Reading the interface between a nanobody and a DUF3846 protein

The starting design was a 115-residue nanobody, modelled with all three CDR loops against its target, a DUF3846 domain-containing protein from Eubacteriales. All structures and binding effects here were computed, not measured.

Target sequence: MEKTIKVLMVEPMKEPYPSEVENTLEGLQSAVGGYIETVYLEDCAVLVCNEEGKLLGLPGNRSLGNDIITGTFFVAGSNDDGDFVSLTEDKIRQYSDRFQKPEAFTQEQVEDASAIFSLNFYE

Starting nanobody: QLQLVESGGGLVQAGGSMRLSCAASRNIAYYLMGWHRQAPGKQRELVAKIGFDGTYYADSVKGRFTISRDNTKNTVYLQMNSLKVEDTAVYYCAANSAASARTYWGQGTQVTVSS

The two are predicted to dock like this:
Amino acid sequence: MEKTIKVLMVEPMKEPYPSEVENTLEGLQSAVGGYIETVYLEDCAVLVCNEEGKLLGLPGNRSLGNDIITGTFFVAGSNDDGDFVSLTEDKIRQYSDRFQKPEAFTQEQVEDASAIFSLNFYE
Amino acid sequence: QLQLVESGGGLVQAGGSMRLSCAASRNIAYYLMGWHRQAPGKQRELVAKIGFDGTYYADSVKGRFTISRDNTKNTVYLQMNSLKVEDTAVYYCAANSAASARTYWGQGTQVTVSS
């Protein structure tokens, strides 16, 4: 298991950027400012965000399907063993393009979008 | 590859207590862990699960069962109190990594509650 992983960091109101995160539960949680929640984007790519972001009133960051991710999030790689791994260079470019434009959301938009997103984490 | 082994099942009288253990073959610190059960002729049902900030319990066990984890021992527990005959089932440990949608299952341990 890699000790530090390369990720794509996405902060509210900013363009995404490559970064490194300590590959421990504490490191992942520090990067998003709280307990983690994950959204599986595709094979070998996972989005990590703050599980309580809407409860904590964190700002809306980017839309994802019909949901809105709040607060800082990052995209990491994943493998078949269930480990977080470094994101590949191709996927860094792919998700940089996808999340390139910062978005703005009202608090009402964020609150209205919240319920469906939470269920994806608990199979 | 994650492997899960349940233990602690057996025969217990109604009103009694029992503790199940689930030993994991690797670090489970960022795994979502849970217990399911399957009674004869019934579908497997979620009993309890434990994430990073909290726990969930099925209504039928709330107040009687407690899920807990010890990440230093890679072990998850289910403390079952005030057992009822209807709690009789095979209990399965289940795990999901936060990094993956994949579910890992143990082979199960039999719990039998006699009246």
């Amino acid at each position: 298991m890699e000790k530090t992983i390369k990720v794509l960091m996405v902060e509210p109101m900013k363009e995404p950027y490559p970064s490194e995160v300590e590959n421990t539960l504490e490191g992942l949680q520090s990067a998003v400012g709280g307990y983690i929640e994950t959204v599986y984007l595709e094979d070998c790519a996972v989005l990590v965000c703050n599980e309580e972001g809407k409860l904590l009133g964190l700002p809306g960051n980017r839309s994802l399907g019909n949901d809105i991710i709040t607060g800082t999030f990052f995209v990491a790689g994943s493998n078949d063993d269930g480990d977080f791994v470094s994101l590949t260079e191709d996927k860094i470019r792919q998700y940089s393009d996808r999340f390139q434009k910062p978005e703005a959301f009202t608090q009402e938009q964020v609150e209205d979008a919240s319920a469906i997103f939470s269920l994806n984490f608990y199979e | 590859q994650l492997q899960l082994v349940e233990s602690g099942g057996g025969l217990v009288q109604a009103g009694g207590s029992m503790r199940l253990s689930c030993a994991a073959s690797r670090n489970i610190a960022y795994y979502l862990m849970g217990w399911h059960r399957q009674a004869p002729g019934k579908q497997r049902e979620l009993v309890a699960k434990i994430g990073f900030d909290g726990t969930y319990y099925a209504d039928s066990v709330k107040g009687r069962f407690t899920i807990s984890r010890d990440n230093t021992k890679n072990t998850v527990y289910l403390q079952m109190n005030s057992l009822k005959v209807e709690d009789t089932a095979v209990y399965y440990c289940a795990a999901n990594s936060a990094a993956s949608a994949r579910t890992y299952w143990g082979q199960g341990t039999q719990v039998t509650v006699s009246s």

Numbering runs sequentially along each chain, without an antibody scheme. In CDR1, binder R26 formed a salt bridge with target D83, and binder Y30 lay against target M1, L25 and F84. CDR2 rested on target L25, Y35 and I36, while CDR3 hydrogen-bonded to target T38, S78, D80 and G82. Each swap was made in the best binder so far, called the template.

The first variant was A98L, in CDR3. The alanine touched target F84, and its backbone hydrogen-bonded to target T38. In this mutant, predicted binding was diminished. Leucine kept both contacts and reached target I36, but binder F52 lost that same residue, suggesting that the two side chains competed for space.

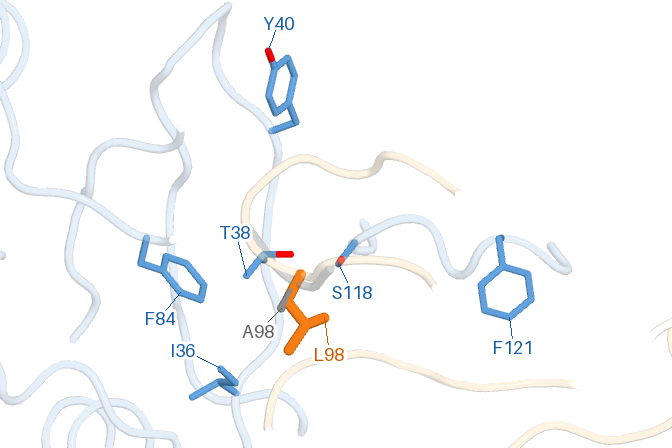
Swap A98L near target I36, T38 and F84, with the old side chain gray, the new one orange and target residues blue. Each close-up shows one of several predicted models, with close polar atoms joined by dashes; only those that persist from model to model count as bonds in the text.

In CDR2, D53K replaced an aspartate that leaned on target Y35, close to target E51 and E52. Introduced into the template, it produced a gain in predicted binding. Lysine retained Y35 and formed a salt bridge with E52, probably turning repulsion from this acidic patch into attraction. D53K was carried forward.

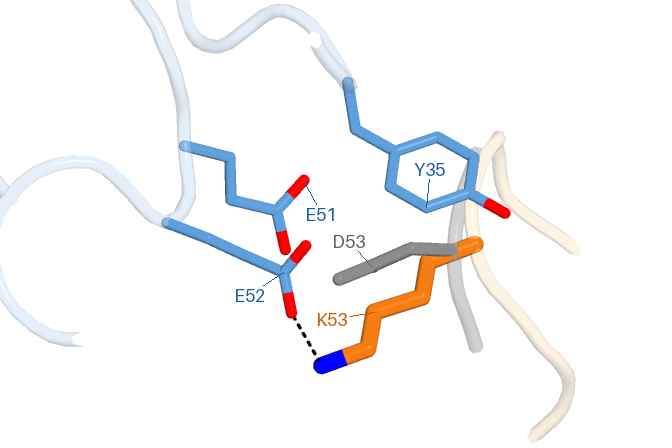
Swap D53K beside target Y35, E51 and E52.

Y104I changed a CDR3 tyrosine that hydrogen-bonded to the backbone of target D80. This form was predicted to grip the target about as tightly, and was not kept. Isoleucine found no lasting partner, and binder L32 and H36 left target F121 and Y122, respectively. The lost contacts apparently contributed little overall.

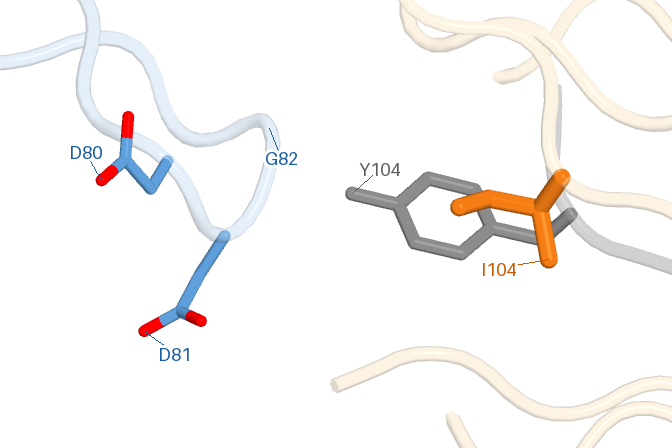
Swap Y104I with target D80, D81 and G82.

S97L replaced a CDR3 serine that sat against target G82 and hydrogen-bonded to its backbone. Placed in the template, it seemed strongly unfavorable to modelled binding. No reliable bound arrangement emerged. Leucine has no hydroxyl to offer, and it may have crowded a close approach between the chains.

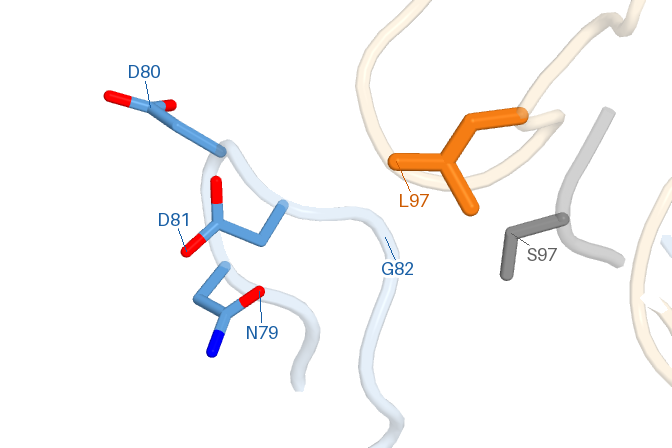
Swap S97L near target N79 through G82.

In CDR1, L32D exchanged a leucine that rested on target F121 in the template. The mutant's computed binding was weakened. Aspartate still touched F121, and binder K53 added a salt bridge to target E51, but a carboxylate probably paid a price for shedding water beside a nonpolar ring.

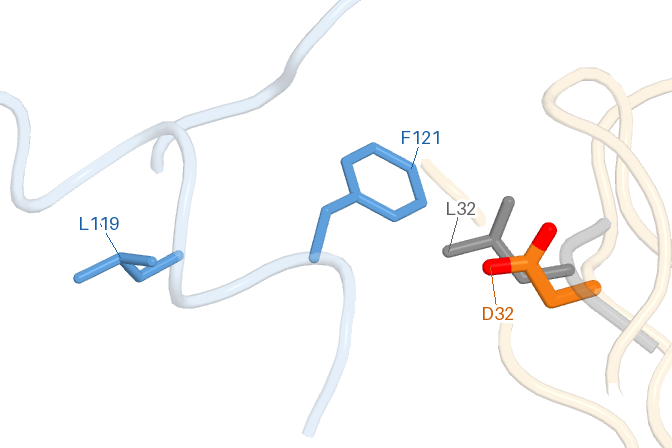
Swap L32D beside target L119 and F121.

A99D altered a CDR3 alanine that nestled against target D83 and F84, its backbone bonded to target S78. In the template, it produced a large loss in predicted binding. The variant could not be placed with confidence. A larger, negative side chain presumably suited neither the acidic neighbor nor the aromatic one.

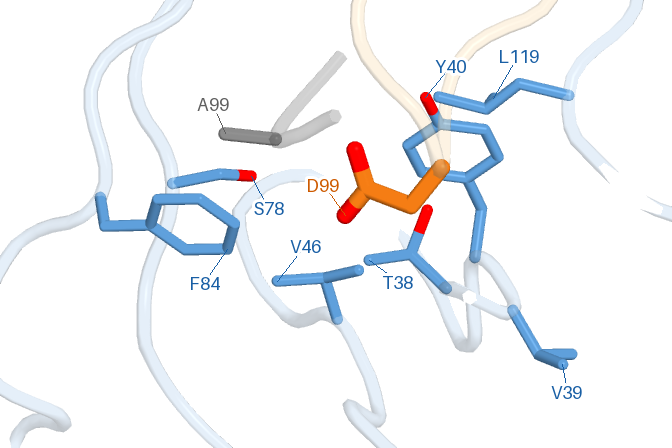
Swap A99D, laid onto the earlier design's pose, among target Y40, V46, S78 and F84.

Y31N replaced a CDR1 tyrosine that hydrogen-bonded to the backbone of target D81. The Y31N form was expected to hold the target less tightly. Asparagine made no persistent contact, perhaps because it was too short to span the gap. New packing by binder K53 and A99 did not compensate.

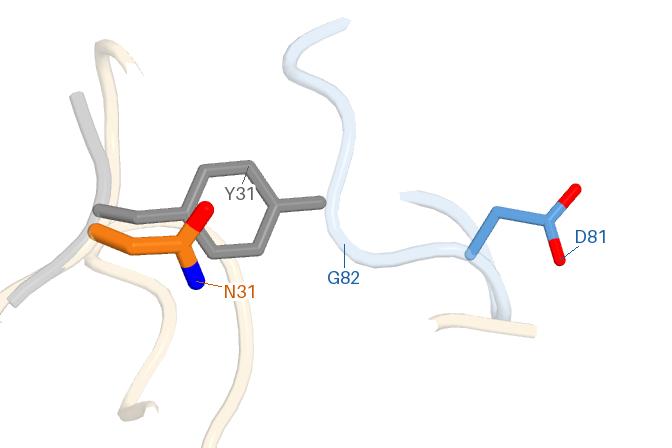
Swap Y31N with target D81 and G82.

T103V changed a CDR3 threonine that only grazed target F121 and Y122. The swap appeared inconsequential for predicted binding, so the template stood. Valine, with a methyl in place of the hydroxyl, settled against F121, but this peripheral contact seemed to add little.

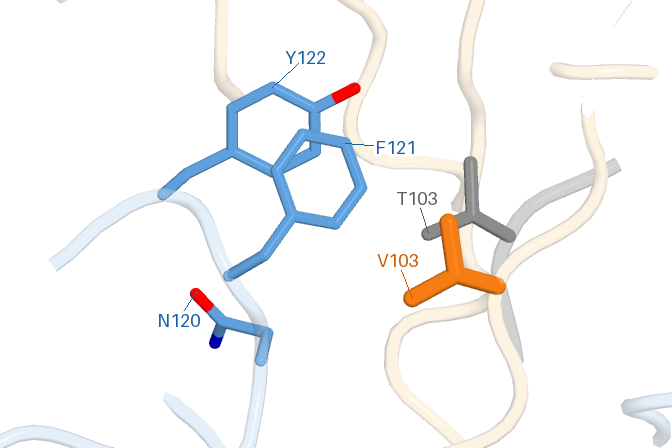
Swap T103V near target N120, F121 and Y122.

A101I enlarged a CDR3 alanine that just brushed target Y40. In this mutant, computed binding was essentially preserved, and alanine stayed. Isoleucine made fuller contact with Y40, which suggested that side-chain packing at this position offered little net reward.

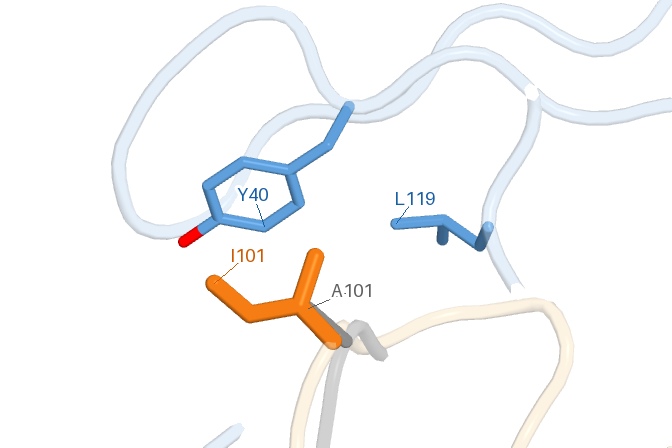
Swap A101I beside target Y40 and L119.

In CDR1, A29W replaced an alanine in faint contact with target L25. Introduced into the template, it lowered predicted binding. Tryptophan spread over target N23, T24 and L25, and binder Y30 gained target D83, while binder K49 lost target F121. Accommodating the large ring may have shifted how the nanobody sat.

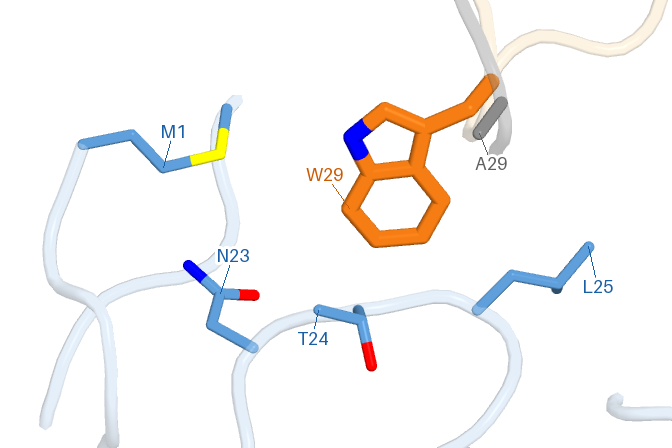
Swap A29W with target M1, N23, T24 and L25.

A101G removed the CDR3 methyl group at the position that skimmed target Y40. This form was predicted to grip more tightly. Glycine made a backbone hydrogen bond to Y40, although binder A98 lost its packing against target F84. Glycine's small size and flexibility probably let the loop approach Y40 in a better geometry. A101G joined D53K in the template.

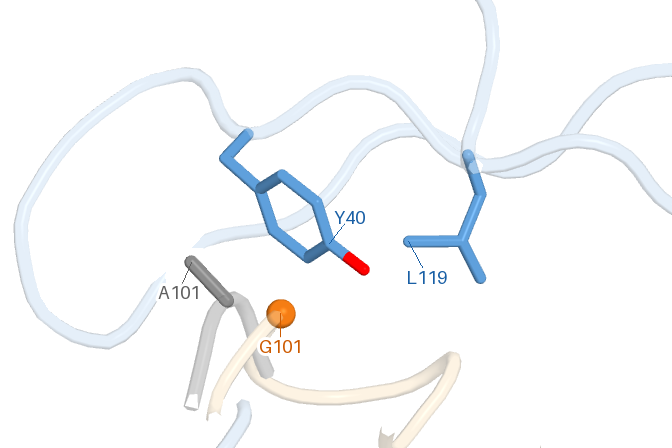
Swap A101G beside target Y40 and L119.

S97G stripped the side chain from the serine that touched and hydrogen-bonded to target G82, and whose backbone now bonded to target Y40. It appeared highly unfavorable to computed binding. The Y40 bond survived, but both G82 contacts vanished, as did a backbone bond from binder G34 to target Y122. Despite added packing elsewhere, the loop probably needed the hydroxyl as an anchor.

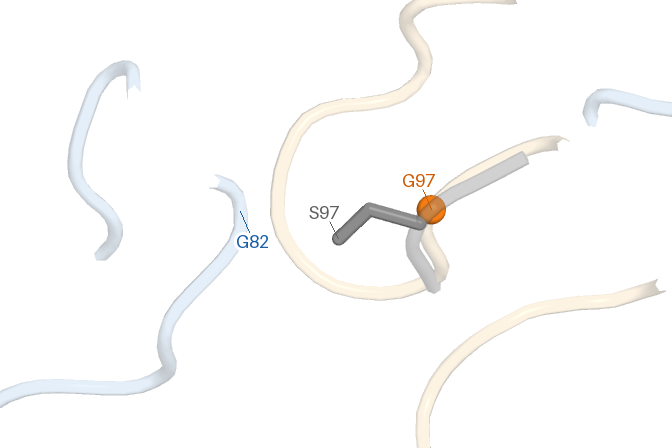
Swap S97G next to target G82.

A98L was then tried in the updated template, where the alanine's backbone bonded to target T38 and Y40. The mutant's predicted binding was diminished. Both bonds remained, but leucine again gained target I36 as binder F52 lost it. The same exchange in two backgrounds strengthened the case for competition between the loops.

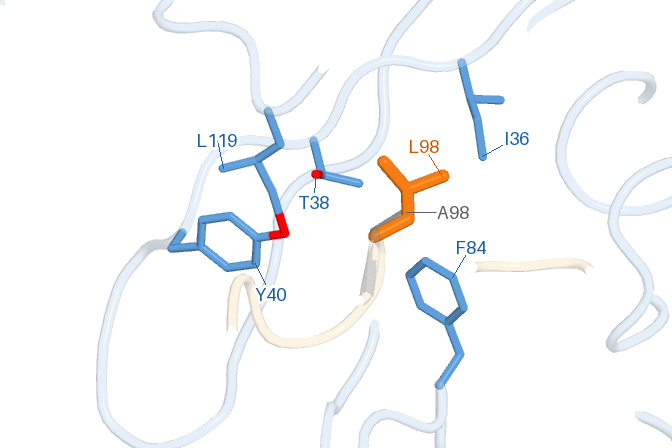
Swap A98L among target I36, T38, Y40 and F84.

F52V shortened the CDR2 phenylalanine that lay across target L25 and I36. In the template, it produced a loss in modelled binding. Valine kept L25 but traded I36 for target Y35. Several polar contacts formed elsewhere, while others broke, including the bond from binder R26 to target D81. Valine probably could not cover the hydrophobic patch as the flat ring had.

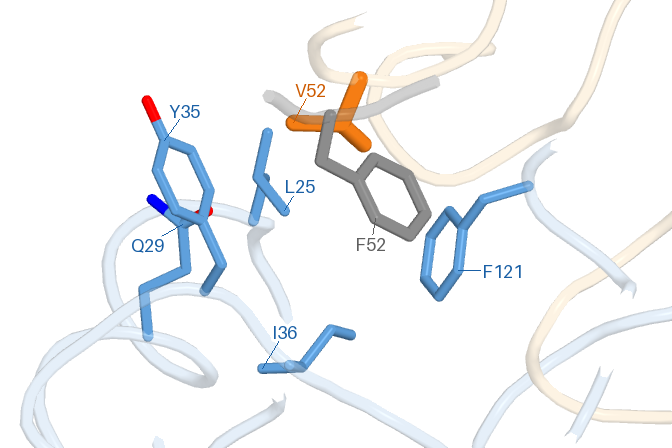
Swap F52V near target L25, Y35 and I36.

S97T added a methyl to the serine that linked CDR3 to target Y40 and G82. This form was predicted to grip far less tightly, and it yielded no trustworthy pose. Since threonine retains a hydroxyl, that group alone seemed insufficient; the site probably also lacked room for a branch.

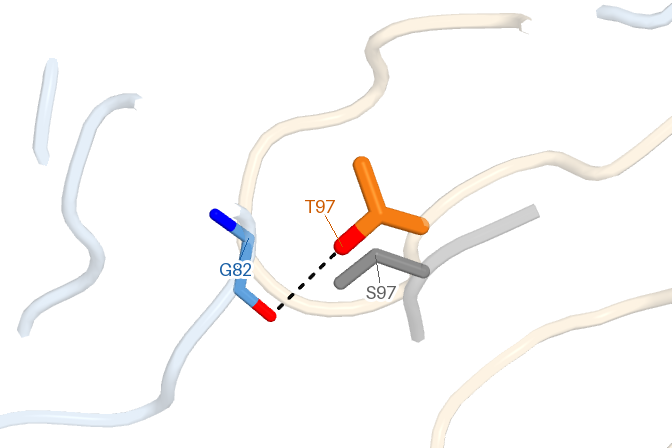
Swap S97T next to target G82.

In CDR1, Y30L replaced a tyrosine that by then touched target M1 and F84. Placed in the template, it seemed favorable to predicted binding. Leucine gave up M1, kept F84 and engaged the target's helical L25 and L28, while binder A98 regained F84. A compact aliphatic side chain likely fitted this hydrophobic cluster better than the longer, polar-tipped ring. Y30L was carried forward.

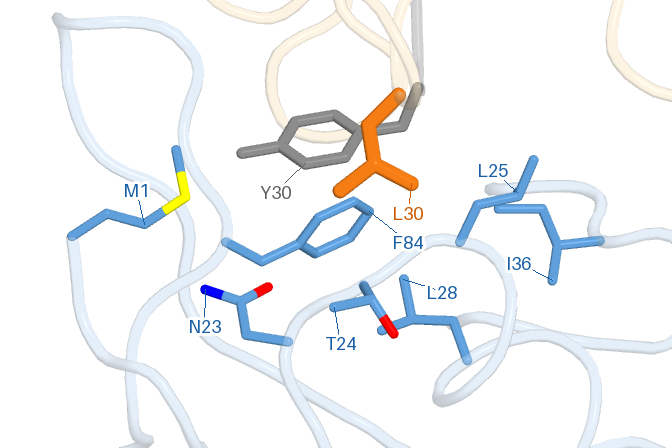
Swap Y30L among target M1, L25, L28 and F84.

G101W put tryptophan in place of the glycine whose backbone bonded to target Y40. In this mutant, expected binding fell. Tryptophan hydrogen-bonded to target T38 and covered target T38, V39, Y40, S118 and L119, yet binder positions 97, 98 and 101 all lost their backbone bonds to Y40. That network was apparently worth more than the added surface.

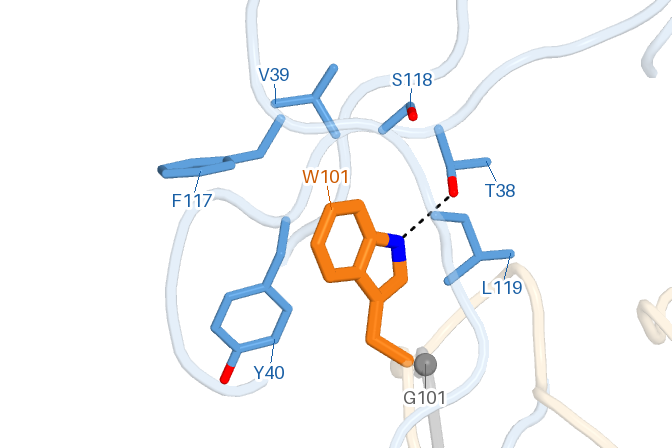
Swap G101W with target T38, V39, Y40, S118 and L119.

F52I exchanged the CDR2 ring resting on target L25 and I36 for isoleucine. Introduced into the template, it caused a large drop in predicted binding. Isoleucine kept both partners and added target Y35 and F121. Elsewhere, binder R102 gained a salt bridge to target D80, while binder R26 lost its bond to target D81 and binder K49 its packing on target Y122. Ring shape may have mattered, but the contacts did not explain why isoleucine fared worse than valine.

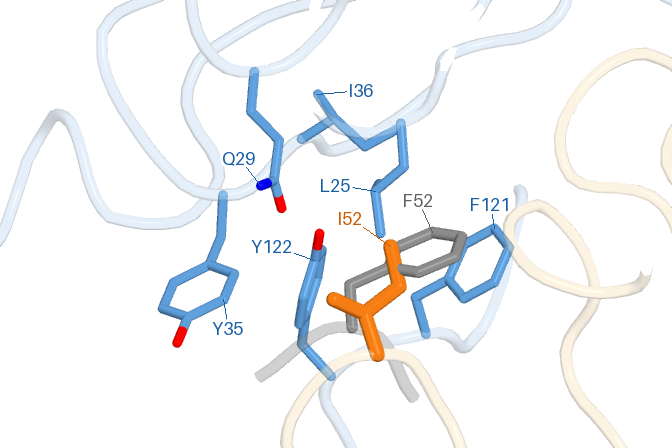
Swap F52I near target L25, Y35, I36 and F121.

S97F substituted phenylalanine for the serine bonded to target Y40 and G82. This form was computed to hold the target much more weakly. Its placement was too uncertain to read contacts from, but a bulky ring without a hydroxyl plausibly clashed while forfeiting the G82 bond.

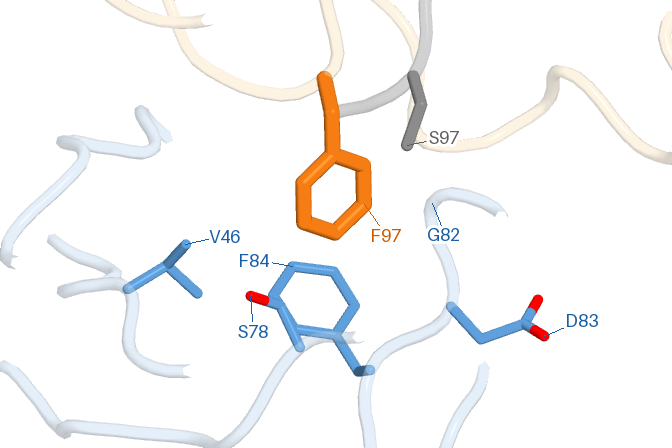
Swap S97F among target V46, S78, G82, D83 and F84.

The best design overall was Y30L/D53K/A101G, which had a confidently modelled interface and was predicted to bind far better than the starting nanobody.

Final nanobody: QLQLVESGGGLVQAGGSMRLSCAASRNIALYLMGWHRQAPGKQRELVAKIGFKGTYYADSVKGRFTISRDNTKNTVYLQMNSLKVEDTAVYYCAANSAASGRTYWGQGTQVTVSS

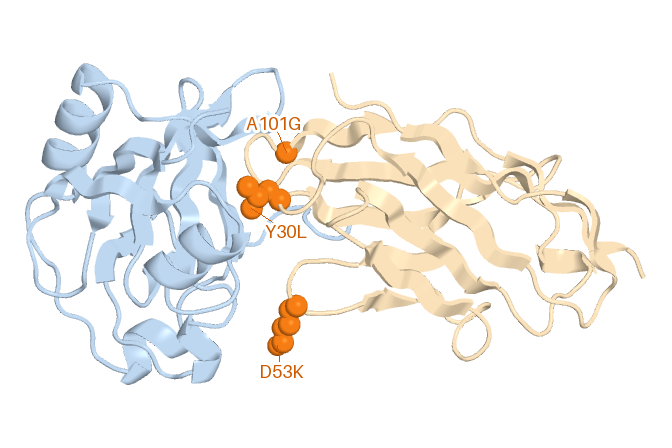
The whole final complex, with the target pale blue, the binder pale orange and the side chains changed by Y30L/D53K/A101G as orange spheres.

The predictions favored a CDR3 of small residues whose backbone could hydrogen-bond to target T38, Y40 and S78. That meant alanine at binder positions 98 and 99, glycine at 101 and, above all, serine at 97, where every replacement tried was very costly. Binder positions 103 and 104 tolerated the swaps made there.

Around that core, the models preferred binder L30 against target L25, L28 and F84, the aromatic binder F52 over target L25 and I36, and a positive charge at binder position 53 beside target E51 and E52. They also favored keeping nonpolar binder L32 at target F121, and binder Y31, although its hydrogen bond was not among the final contacts. Binder R26 still paired with target D83 but was never varied. The changes to avoid were negative charge at binder positions 32 and 99, branched aliphatic side chains at 52, added bulk at 98, and tryptophan at 29 or 101, where new contacts came at the expense of existing ones.